Side-chain replacements in a minibinder against a GCN5-related N-acetyltransferase

Our target is a GCN5-related N-acetyltransferase from Methanohalobium.

Target sequence: MDSDIRIREATNVDLLSVRLLLSTCFLEMDDVAIDDFIVAETIDRTKIIGIAAEVNQNHPEIHTVAVHPNYRAKGIGSKLVRYILNRQPEQRERIYVHTVAPEFFNKLGFLRADEVYYRGYITMYYPLI

Starting minibinder sequence: MTVYEKIKKNPKLKKILVNFVKRFFKEEGIDLSDEEVEDLLKQQFGVDDEELYKALEKELIEAEDFEEQKEVMKRLVQKYFH

Structure prediction before any mutation:
């Protein structure tokens, strides 16, 4: 029951829910288009409880992974990231993330680029090939 | 003891957090009541994490303006909340 969520790409009808979840997590949308988000929703489709975005088609990056506080520590963030990894085209060599939580991404198979990017953010990548 | 319980025992930090949350949501067009702010803080900080509490206290108190508070909160949420 607790793992019964649906992950799908966001559409314009999700905009207000995505903005509310971002605000609940003290995050801003940062000019990311709604079409760049995926959402995790409860199986009864009444709530959006997780989001993630992929940006920069030429240098793909996972941007913004957020899970509603009442639903954390249930693997939802990992499922969101894995959804993005699994939909990458065959020719994609790697996808990036800039994170202050390198252990989370390392457990998912991301590797460090061995540099501090900005204010404790670390560049990591997932080798798709 | 949860980070929320430690915040309740630190009036200076609590005041800064309450004001931050209200302003953050106000800029999104949402007026939170005091009860809604308390509920959000309890939800967000209901974890027992001494490193999170120390970072929150140090960095948020040292933040000089709202923009710096936003950067602090963004980093802390991304670091500790998965």
């Amino acid at each position: 029951m607790d793992s019964d969520i649906r992950i799908r790409e966001a559409t314009n009808v999700d905009l207000l829910s995505v903005r509310l979840l971002l605000s609940t997590c003290f995050l801003e949308m940062d000019d990311v288009a709604i079409d760049d988000f995926i959402v995790a929703e409860t199986i009864d489709r009444t709530k959006i409880i997780g989001i993630a975005a992929e940006v920069n088609q030429n240098h793909p990056e996972i941007h913004t992974v957020a899970v509603h506080p009442n639903y954390r520590a249930k693997g939802i963030g990992s499922k969101l990231v894995r959804y993005i990894l699994n939909r990458q085209p065959e020719q994609r060599e790697r996808i990036y993330v800039h994170t202050v939580a390198p252990e989370f991404f390392n457990k998912l198979g991301f590797l460090r680029a061995d540099e501090v990017y900005y204010r404790g953010y670390i560049t990591m990548y997932y080798p798709l090939i | 003891m949860t980070v929320y319980e430690k915040i309740k025992k630190n009036p200076k930090l609590k005041k800064i957090l309450v004001n931050f949350v209200k302003r953050f949501f106000k800029e999104e067009g949402i007026d939170l009541s005091d009860e809604e702010v308390e509920d959000l803080l309890k939800q967000q900080f209901g974890v027992d994490d001494e490193e999170l509490y120390k970072a929150l206290e140090k960095e948020l108190i040292e933040a000089e303006d709202f923009e710096e508070q936003k950067e602090v909160m963004k980093r802390l949420v991304q670091k500790y909340f998965h």

Every structure and binding effect here is predicted by computation, not measured.

1. We begin with Glu28Leu/Arg75Glu in the starting binder, our first baseline. Its Glu28 forms a salt bridge with target Arg19, and its Arg75 rests against target Tyr121. Honestly, this mutant looks like a large step backward in predicted binding. Glu75 keeps the tyrosine contact and pairs with target Arg119, but Leu28 only grazes target Ser23. The new salt bridge probably cannot make up for the lost one.

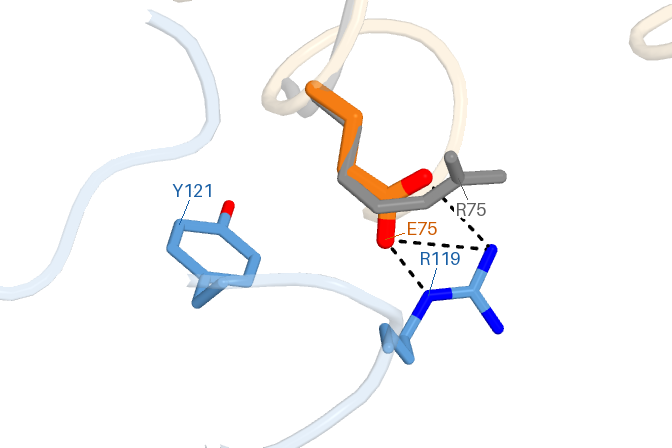
Arg75Glu, with the old side chain in gray, the new one in orange, and target Arg119 and Tyr121 in blue. Throughout, dashed lines are the polar contacts of just the one model drawn; some don't hold up in repeat predictions, and the text doesn't count them.

2. Next comes Gln43Arg/Arg75Lys. Binder Gln43 lies against the target loop at Pro69 and Asn70, and Arg75 against target Tyr121. When these replacements enter the baseline, predicted binding is greatly weakened. Lys75 touches target Val100 and Tyr121 and hydrogen-bonds to the target's Arg119 backbone, while Arg43 hardly engages its loop. That suggests the long, charged arginine is a poor fit at 43, though the pair cannot separate the effects.

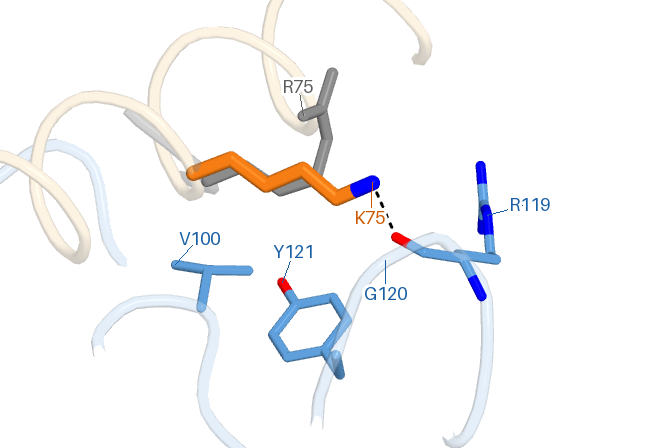
Arg75Lys beside target Val100, Arg119, Gly120 and Tyr121.

3. Now take Leu40Tyr/Arg75Pro. Leu40, in the binder's third helix, contacts target Phe26, and Arg75, in its fifth, contacts target Tyr121. With this pair, the modelled complex seems far more loosely bound. No reliable arrangement emerges, so we have no contacts to read. Proline may disrupt the helix, and the larger tyrosine may crowd the interface.

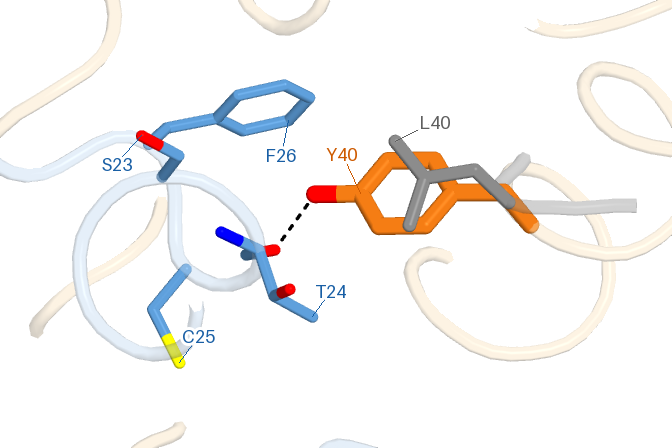
Leu40Tyr with target Ser23, Thr24, Cys25 and Phe26.

4. Leu40Ile/Phe81Arg changes the leucine touching target Phe26 and a phenylalanine in the binder's tail that leans on target Arg72. Relative to the baseline, predicted binding deteriorates. Ile40 still meets target Phe26. Arg81 reaches target Cys25, Leu27, Val65 and Ala66 and makes a backbone hydrogen bond with target Val67, while binder Val77 leaves target Cys25. Placing a charge among such nonpolar neighbours may cost more than the new contacts return.

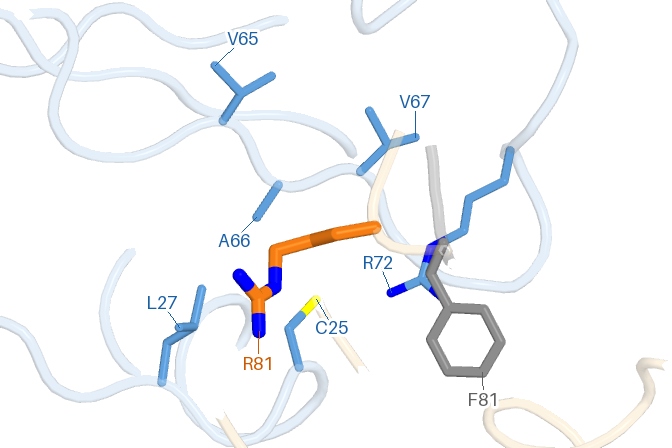
Phe81Arg among target Cys25, Leu27, Val65, Ala66, Val67 and Arg72.

5. Lys70Ala/Lys74Asp sits in the binder's fifth helix, where Lys70 makes a salt bridge with target Glu28 and Lys74 lies along target Leu27. The prediction for this binder is a large regression from the baseline. Ala70 scarcely reaches the glutamate, although Asp74 keeps the leucine contact. Removing positive charges and adding a negative one probably suits this acidic target loop badly.

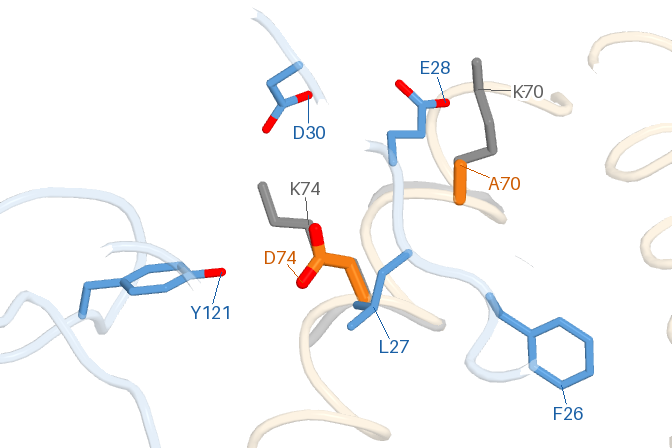
Lys70Ala/Lys74Asp facing target Phe26, Leu27, Glu28 and Asp30.

6. We move to the binder's second helix for Phe24Met/Glu28Pro. Phe24 spreads across target Ser23, Phe26, Leu27 and Glu28, and the binder's own Glu28 pairs with target Arg19. The computed result: binding deteriorates versus the baseline. Met24 retains target Phe26 and Leu27 and bonds through its backbone to target Ser23, and Pro28 touches target Leu20. Losing the aromatic ring and salt bridge, perhaps with helix strain from proline, seems to outweigh those gains.

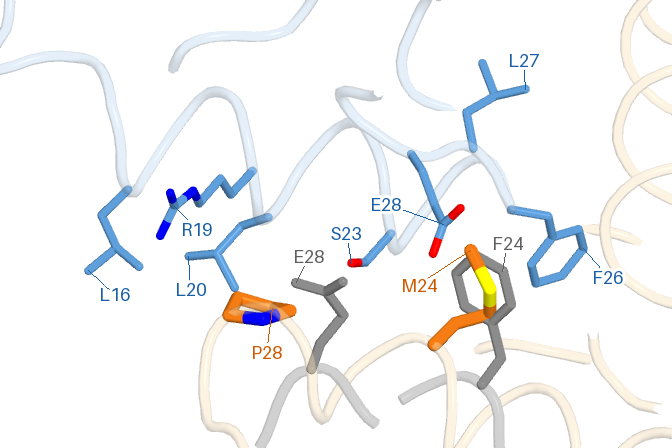
Phe24Met/Glu28Pro with target Arg19, Leu20, Ser23, Phe26, Leu27 and Glu28.

7. Consider Glu28Asp/Met73Phe, which shortens the binder's partner for target Arg19 and replaces a methionine touching target Phe26. Honestly, the prediction looks like a big step backward. Phe73 still meets that target ring, but Asp28 only brushes target Arg19 and Ser23, and the binder's third helix loses contacts with target Phe26, Pro69 and Asn70. Aspartate appears too short for the salt bridge, and the added bulk at 73 may displace its neighbours.

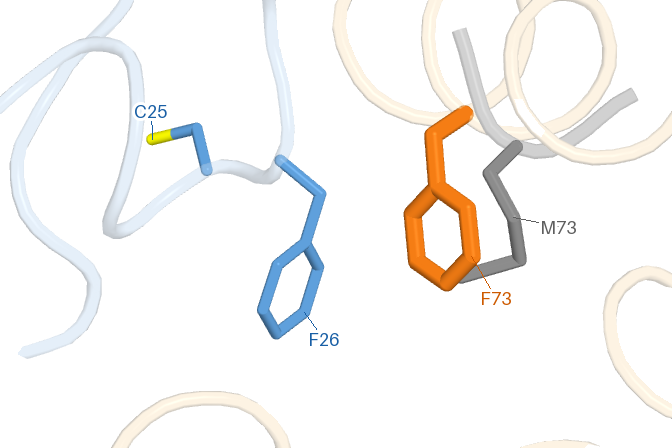
Met73Phe next to target Cys25 and Phe26.

8. Here is Gln44Asn/Lys79Tyr. Binder Gln44 hydrogen-bonds to the target's Thr24 backbone and Arg72 while touching its Phe26 and Pro69, and binder Lys79 rests on target Val100. When these replacements are introduced, predicted binding improves, and this mutant becomes the baseline. Asn44 keeps all the glutamine's interactions, while Tyr79 only skims target Val100 and Ala101. A shorter amide may make the same bonds with less flexibility to give up, but the contacts do not clearly explain the gain or assign it to either replacement.

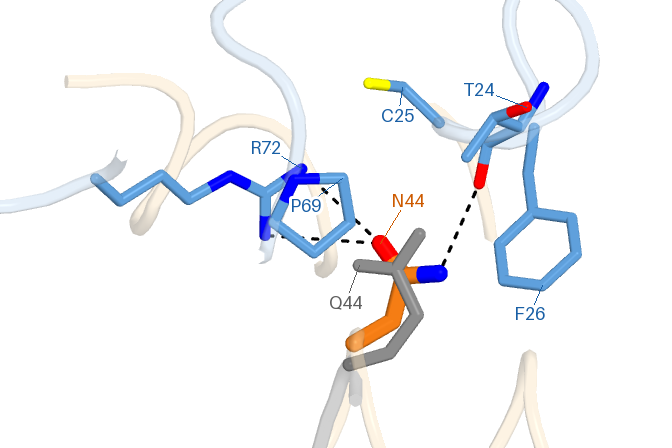
Gln44Asn with target Thr24, Cys25, Phe26, Pro69 and Arg72.

9. On that baseline we look at Gln43His/Gln78Met. Binder Gln43 meets target Pro69 and Asn70, and binder Gln78 meets target Leu27. With these replacements, the modelled complex seems more loosely bound. His43 and Met78 keep the same partners, and the backbone of binder Phe81 adds a hydrogen bond to target Arg72. The contacts leave this loss unexplained.

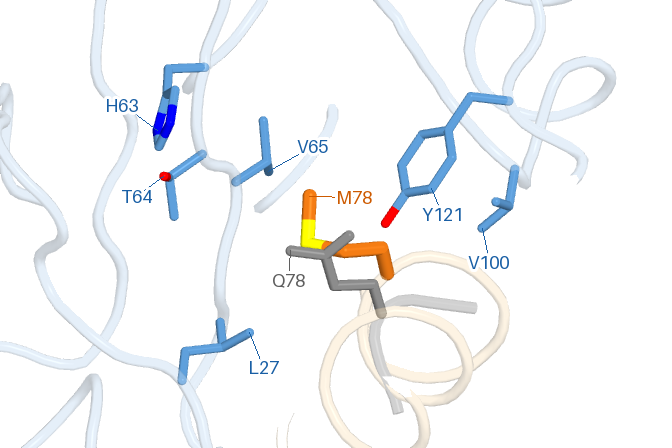
Gln78Met near target Leu27, Val65, Val100 and Tyr121.

10. Phe45Leu/Phe81Met replaces two binder rings. Phe45 just grazes target Phe26. In the current baseline, Phe81 nestles against target Val65, Phe104 and Phe105, with a backbone hydrogen bond to target Val67. Relative to the baseline, predicted binding is about unchanged, and the pair is not kept. Leu45 has no persistent target contact, while Met81 preserves the backbone bond and shifts to target Cys25, Leu27 and Ala66. Neither ring appears essential here.

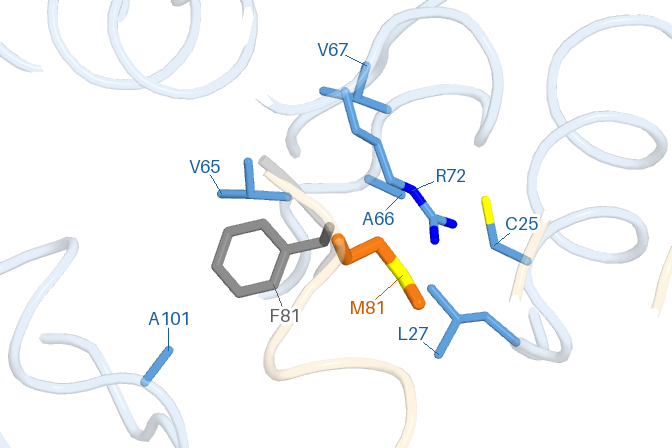
Phe81Met among target Cys25, Leu27, Val65, Ala66 and Val67.

11. Now for Arg75Tyr/Phe81Tyr. Binder Arg75 touches target Val100 and Tyr121, and Phe81 occupies the target's Val65, Phe104 and Phe105 patch. This binder is predicted to be a regression from the baseline. Tyr75 retains only target Val100. Tyr81 loses the patch and the backbone bond, making just glancing contact with target Val67 and Arg72. Its hydroxyl may be hard to accommodate in that nonpolar space, though position 75 could also contribute.

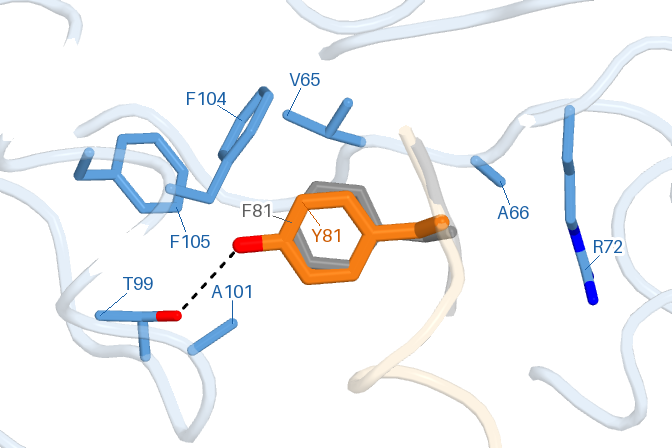
Phe81Tyr with target Val65, Arg72, Phe104 and Phe105.

12. The next mutant is Val21Thr/Leu52Gln/Arg75Lys/Phe81Ala. In the binder, Val21 touches target Phe26, Leu52 has no lasting target contact, Arg75 meets target Val100 and Tyr121, and Phe81 sits in that same nonpolar patch. The computed result: binding improves over the baseline, and all four replacements carry forward. Thr21 stays on target Phe26, and Gln52 remains unengaged. Lys75 adds a hydrogen bond to the target's Arg119 backbone, binder Glu71 gains one to target Tyr121, and Ala81 keeps the backbone bond to target Val67. The new polar bonds may help, and the ring at 81 seems dispensable, but no single replacement can claim the gain.

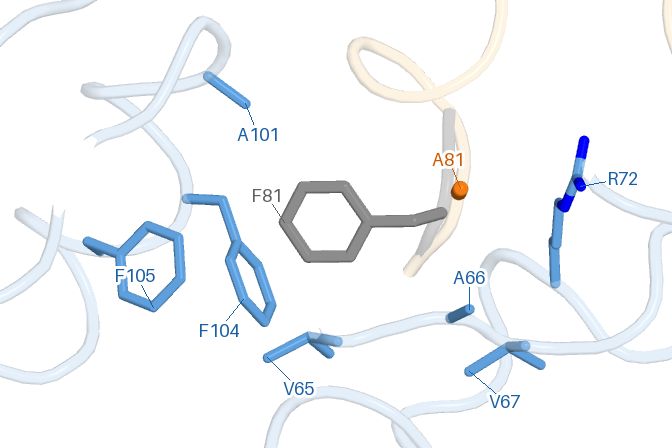
Phe81Ala with target Val65, Val67, Phe104 and Phe105.

13. Consider Leu40Ser/Gln43His/Asn44Phe/Tyr79Ser. Binder Leu40 now touches target Thr24, Gln43 meets target Pro69 and Asn70, Asn44 bonds to target Thr24 and Arg72, and Tyr79 covers target Val100 and Ala101. Honestly, this looks like a major step backward in predicted binding. Both serines largely disengage. His43 hydrogen-bonds to target Asn70, but Phe44 lies against target Cys25, Phe26 and Pro69 without the amide's bonds, and binder Ala81 loses its bond to target Val67. Lost hydrogen bonds and thinner packing probably both count.

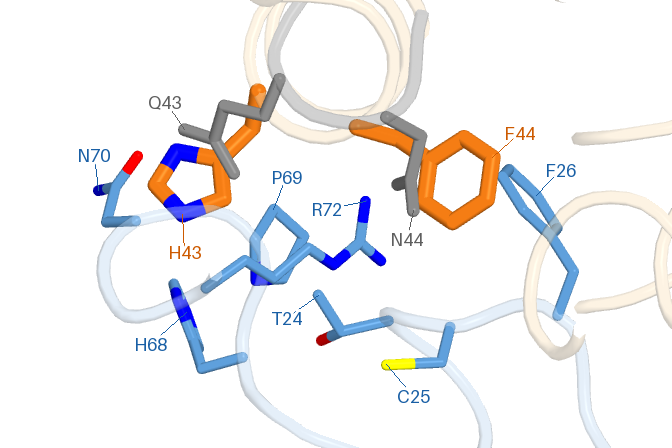
Gln43His/Asn44Phe facing target Thr24, Phe26, Pro69, Asn70 and Arg72.

14. In Phe25Gln/Tyr80His, the binder's original Phe25 rests on target Ser23, and its Tyr80 lightly brushes target Arg72. When this pair enters the baseline, predicted binding is weakened. Gln25 hydrogen-bonds to both the side chain and backbone of that serine, and His80 stays peripheral. Elsewhere, the binder loses contacts with target Pro69 and Asn70 and a hydrogen bond to target Tyr121. The local gain may come at the price of a poorer overall fit.

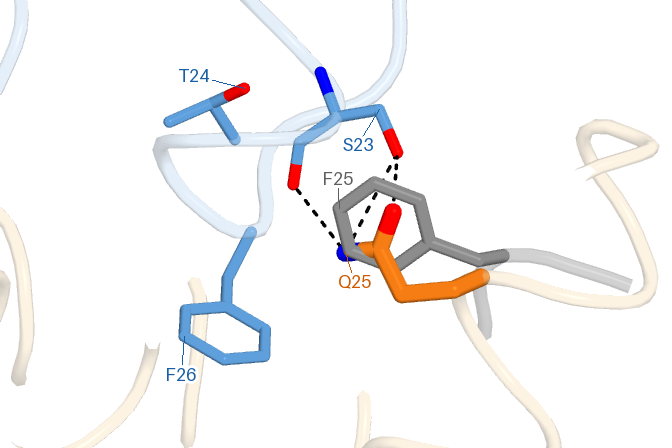
Phe25Gln beside target Ser23, Thr24 and Phe26.

15. Asn44Met/Ala81Phe replaces the binder amide linking target Thr24 and Arg72, along with the alanine whose backbone bonds to target Val67. With these replacements, the modelled complex seems much more loosely bound. Met44 touches target Phe26 and Pro69 but forms no hydrogen bonds. Phe81 regains target Val65, Phe104 and Phe105 without the backbone bond. Since earlier baselines tolerate Phe81, the missing amide is the likelier cause.

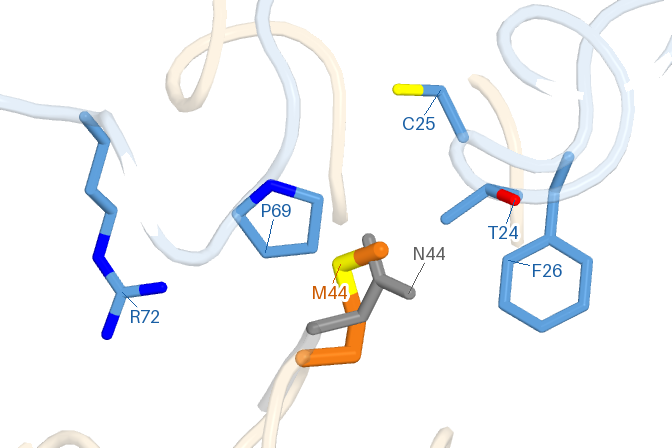
Asn44Met with target Thr24, Cys25, Phe26, Pro69 and Arg72.

16. Take Phe24Tyr/Gln43Glu/Asn44Tyr/Tyr79Phe. Binder Phe24 covers target Ser23 and Phe26 through Glu28, Gln43 meets target Pro69 and Asn70, Asn44 bonds to target Thr24 and Arg72, and Tyr79 touches target Val100 and Ala101. Relative to the baseline, predicted binding deteriorates sharply. The binder cannot be placed with confidence, so any explanation is tentative. Tyrosine may be too bulky at 44, and an added hydroxyl at 24 may disturb close packing.

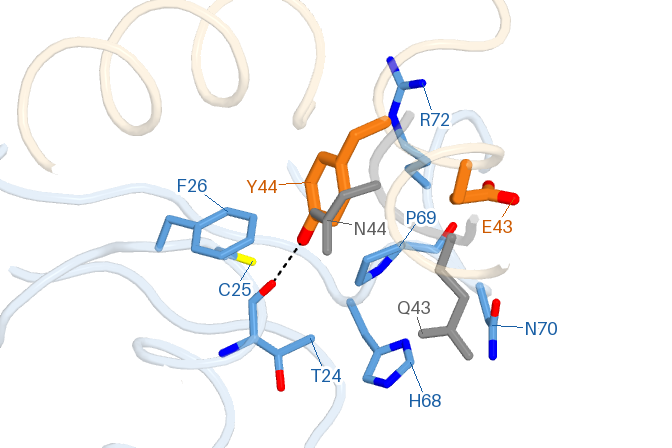
Gln43Glu/Asn44Tyr with target Thr24, Phe26, Pro69, Asn70 and Arg72.

17. We turn to Gln78Leu/Tyr80His, where binder Gln78 lies against target Leu27 and Tyr80 skims target Arg72. The prediction for this binder is essentially no change, and the baseline stays. Leu78 and His80 keep those same contacts. Binder His82 trades its backbone bond to target Ala73 for bonds to the backbones of target Val65 and Gly77, which suggests that the tail can settle in comparable ways.

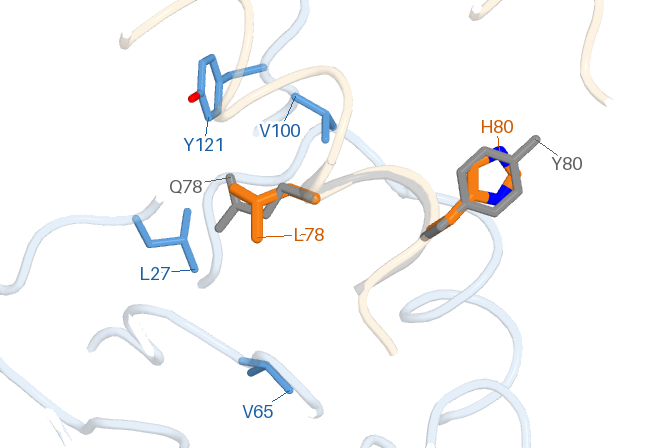
Gln78Leu/Tyr80His near target Leu27, Val65, Val100 and Tyr121.

The best design overall is mutant 12, which differs from the start by Val21Thr/Gln44Asn/Leu52Gln/Arg75Lys/Lys79Tyr/Phe81Ala. It is predicted to bind far better than the starting design, with a confidently modelled interface.

Final sequence: MTVYEKIKKNPKLKKILVNFTKRFFKEEGIDLSDEEVEDLLKQNFGVDDEEQYKALEKELIEAEDFEEQKEVMKKLVQYYAH

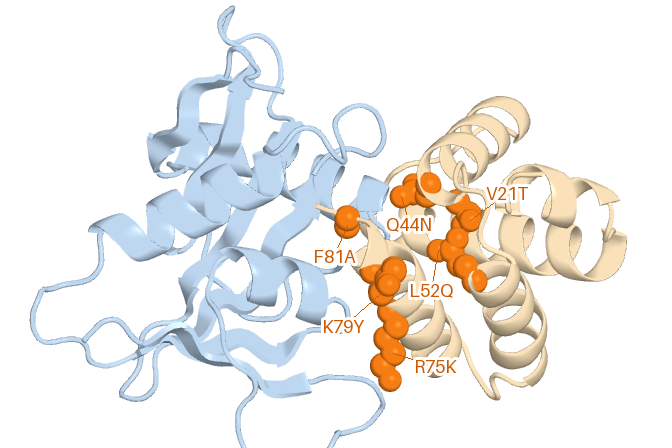
The whole final complex, with the target in pale blue, the binder in pale orange, and side chains that differ from the start as orange spheres.

So what does this target want? The predictions favor a largely nonpolar cradle for its Cys25, Phe26 and Leu27, built from binder Phe20, Phe24, Met73 and Val77, with Thr21, Lys74 and Gln78 alongside. They favor an amide at binder position 44, asparagine in the best design, linking the target's Thr24 backbone and Arg72, with glutamine retained at 43. They also favor matched charges with enough reach: binder Glu28 for target Arg19, and binder Lys70 for target Glu28. Binder Lys75 and Tyr79 cover the region around target Val100, while alanine suffices at 81, where the backbone bonds to target Val67.

Because the replacements come in groups, the warnings are inferences. The predictions disfavor binders with aromatic or nonpolar side chains at 44, a shortened or missing acid at 28, loss of the lysines at 70 and 74, arginine or tyrosine at 81, or proline within the contacting helices.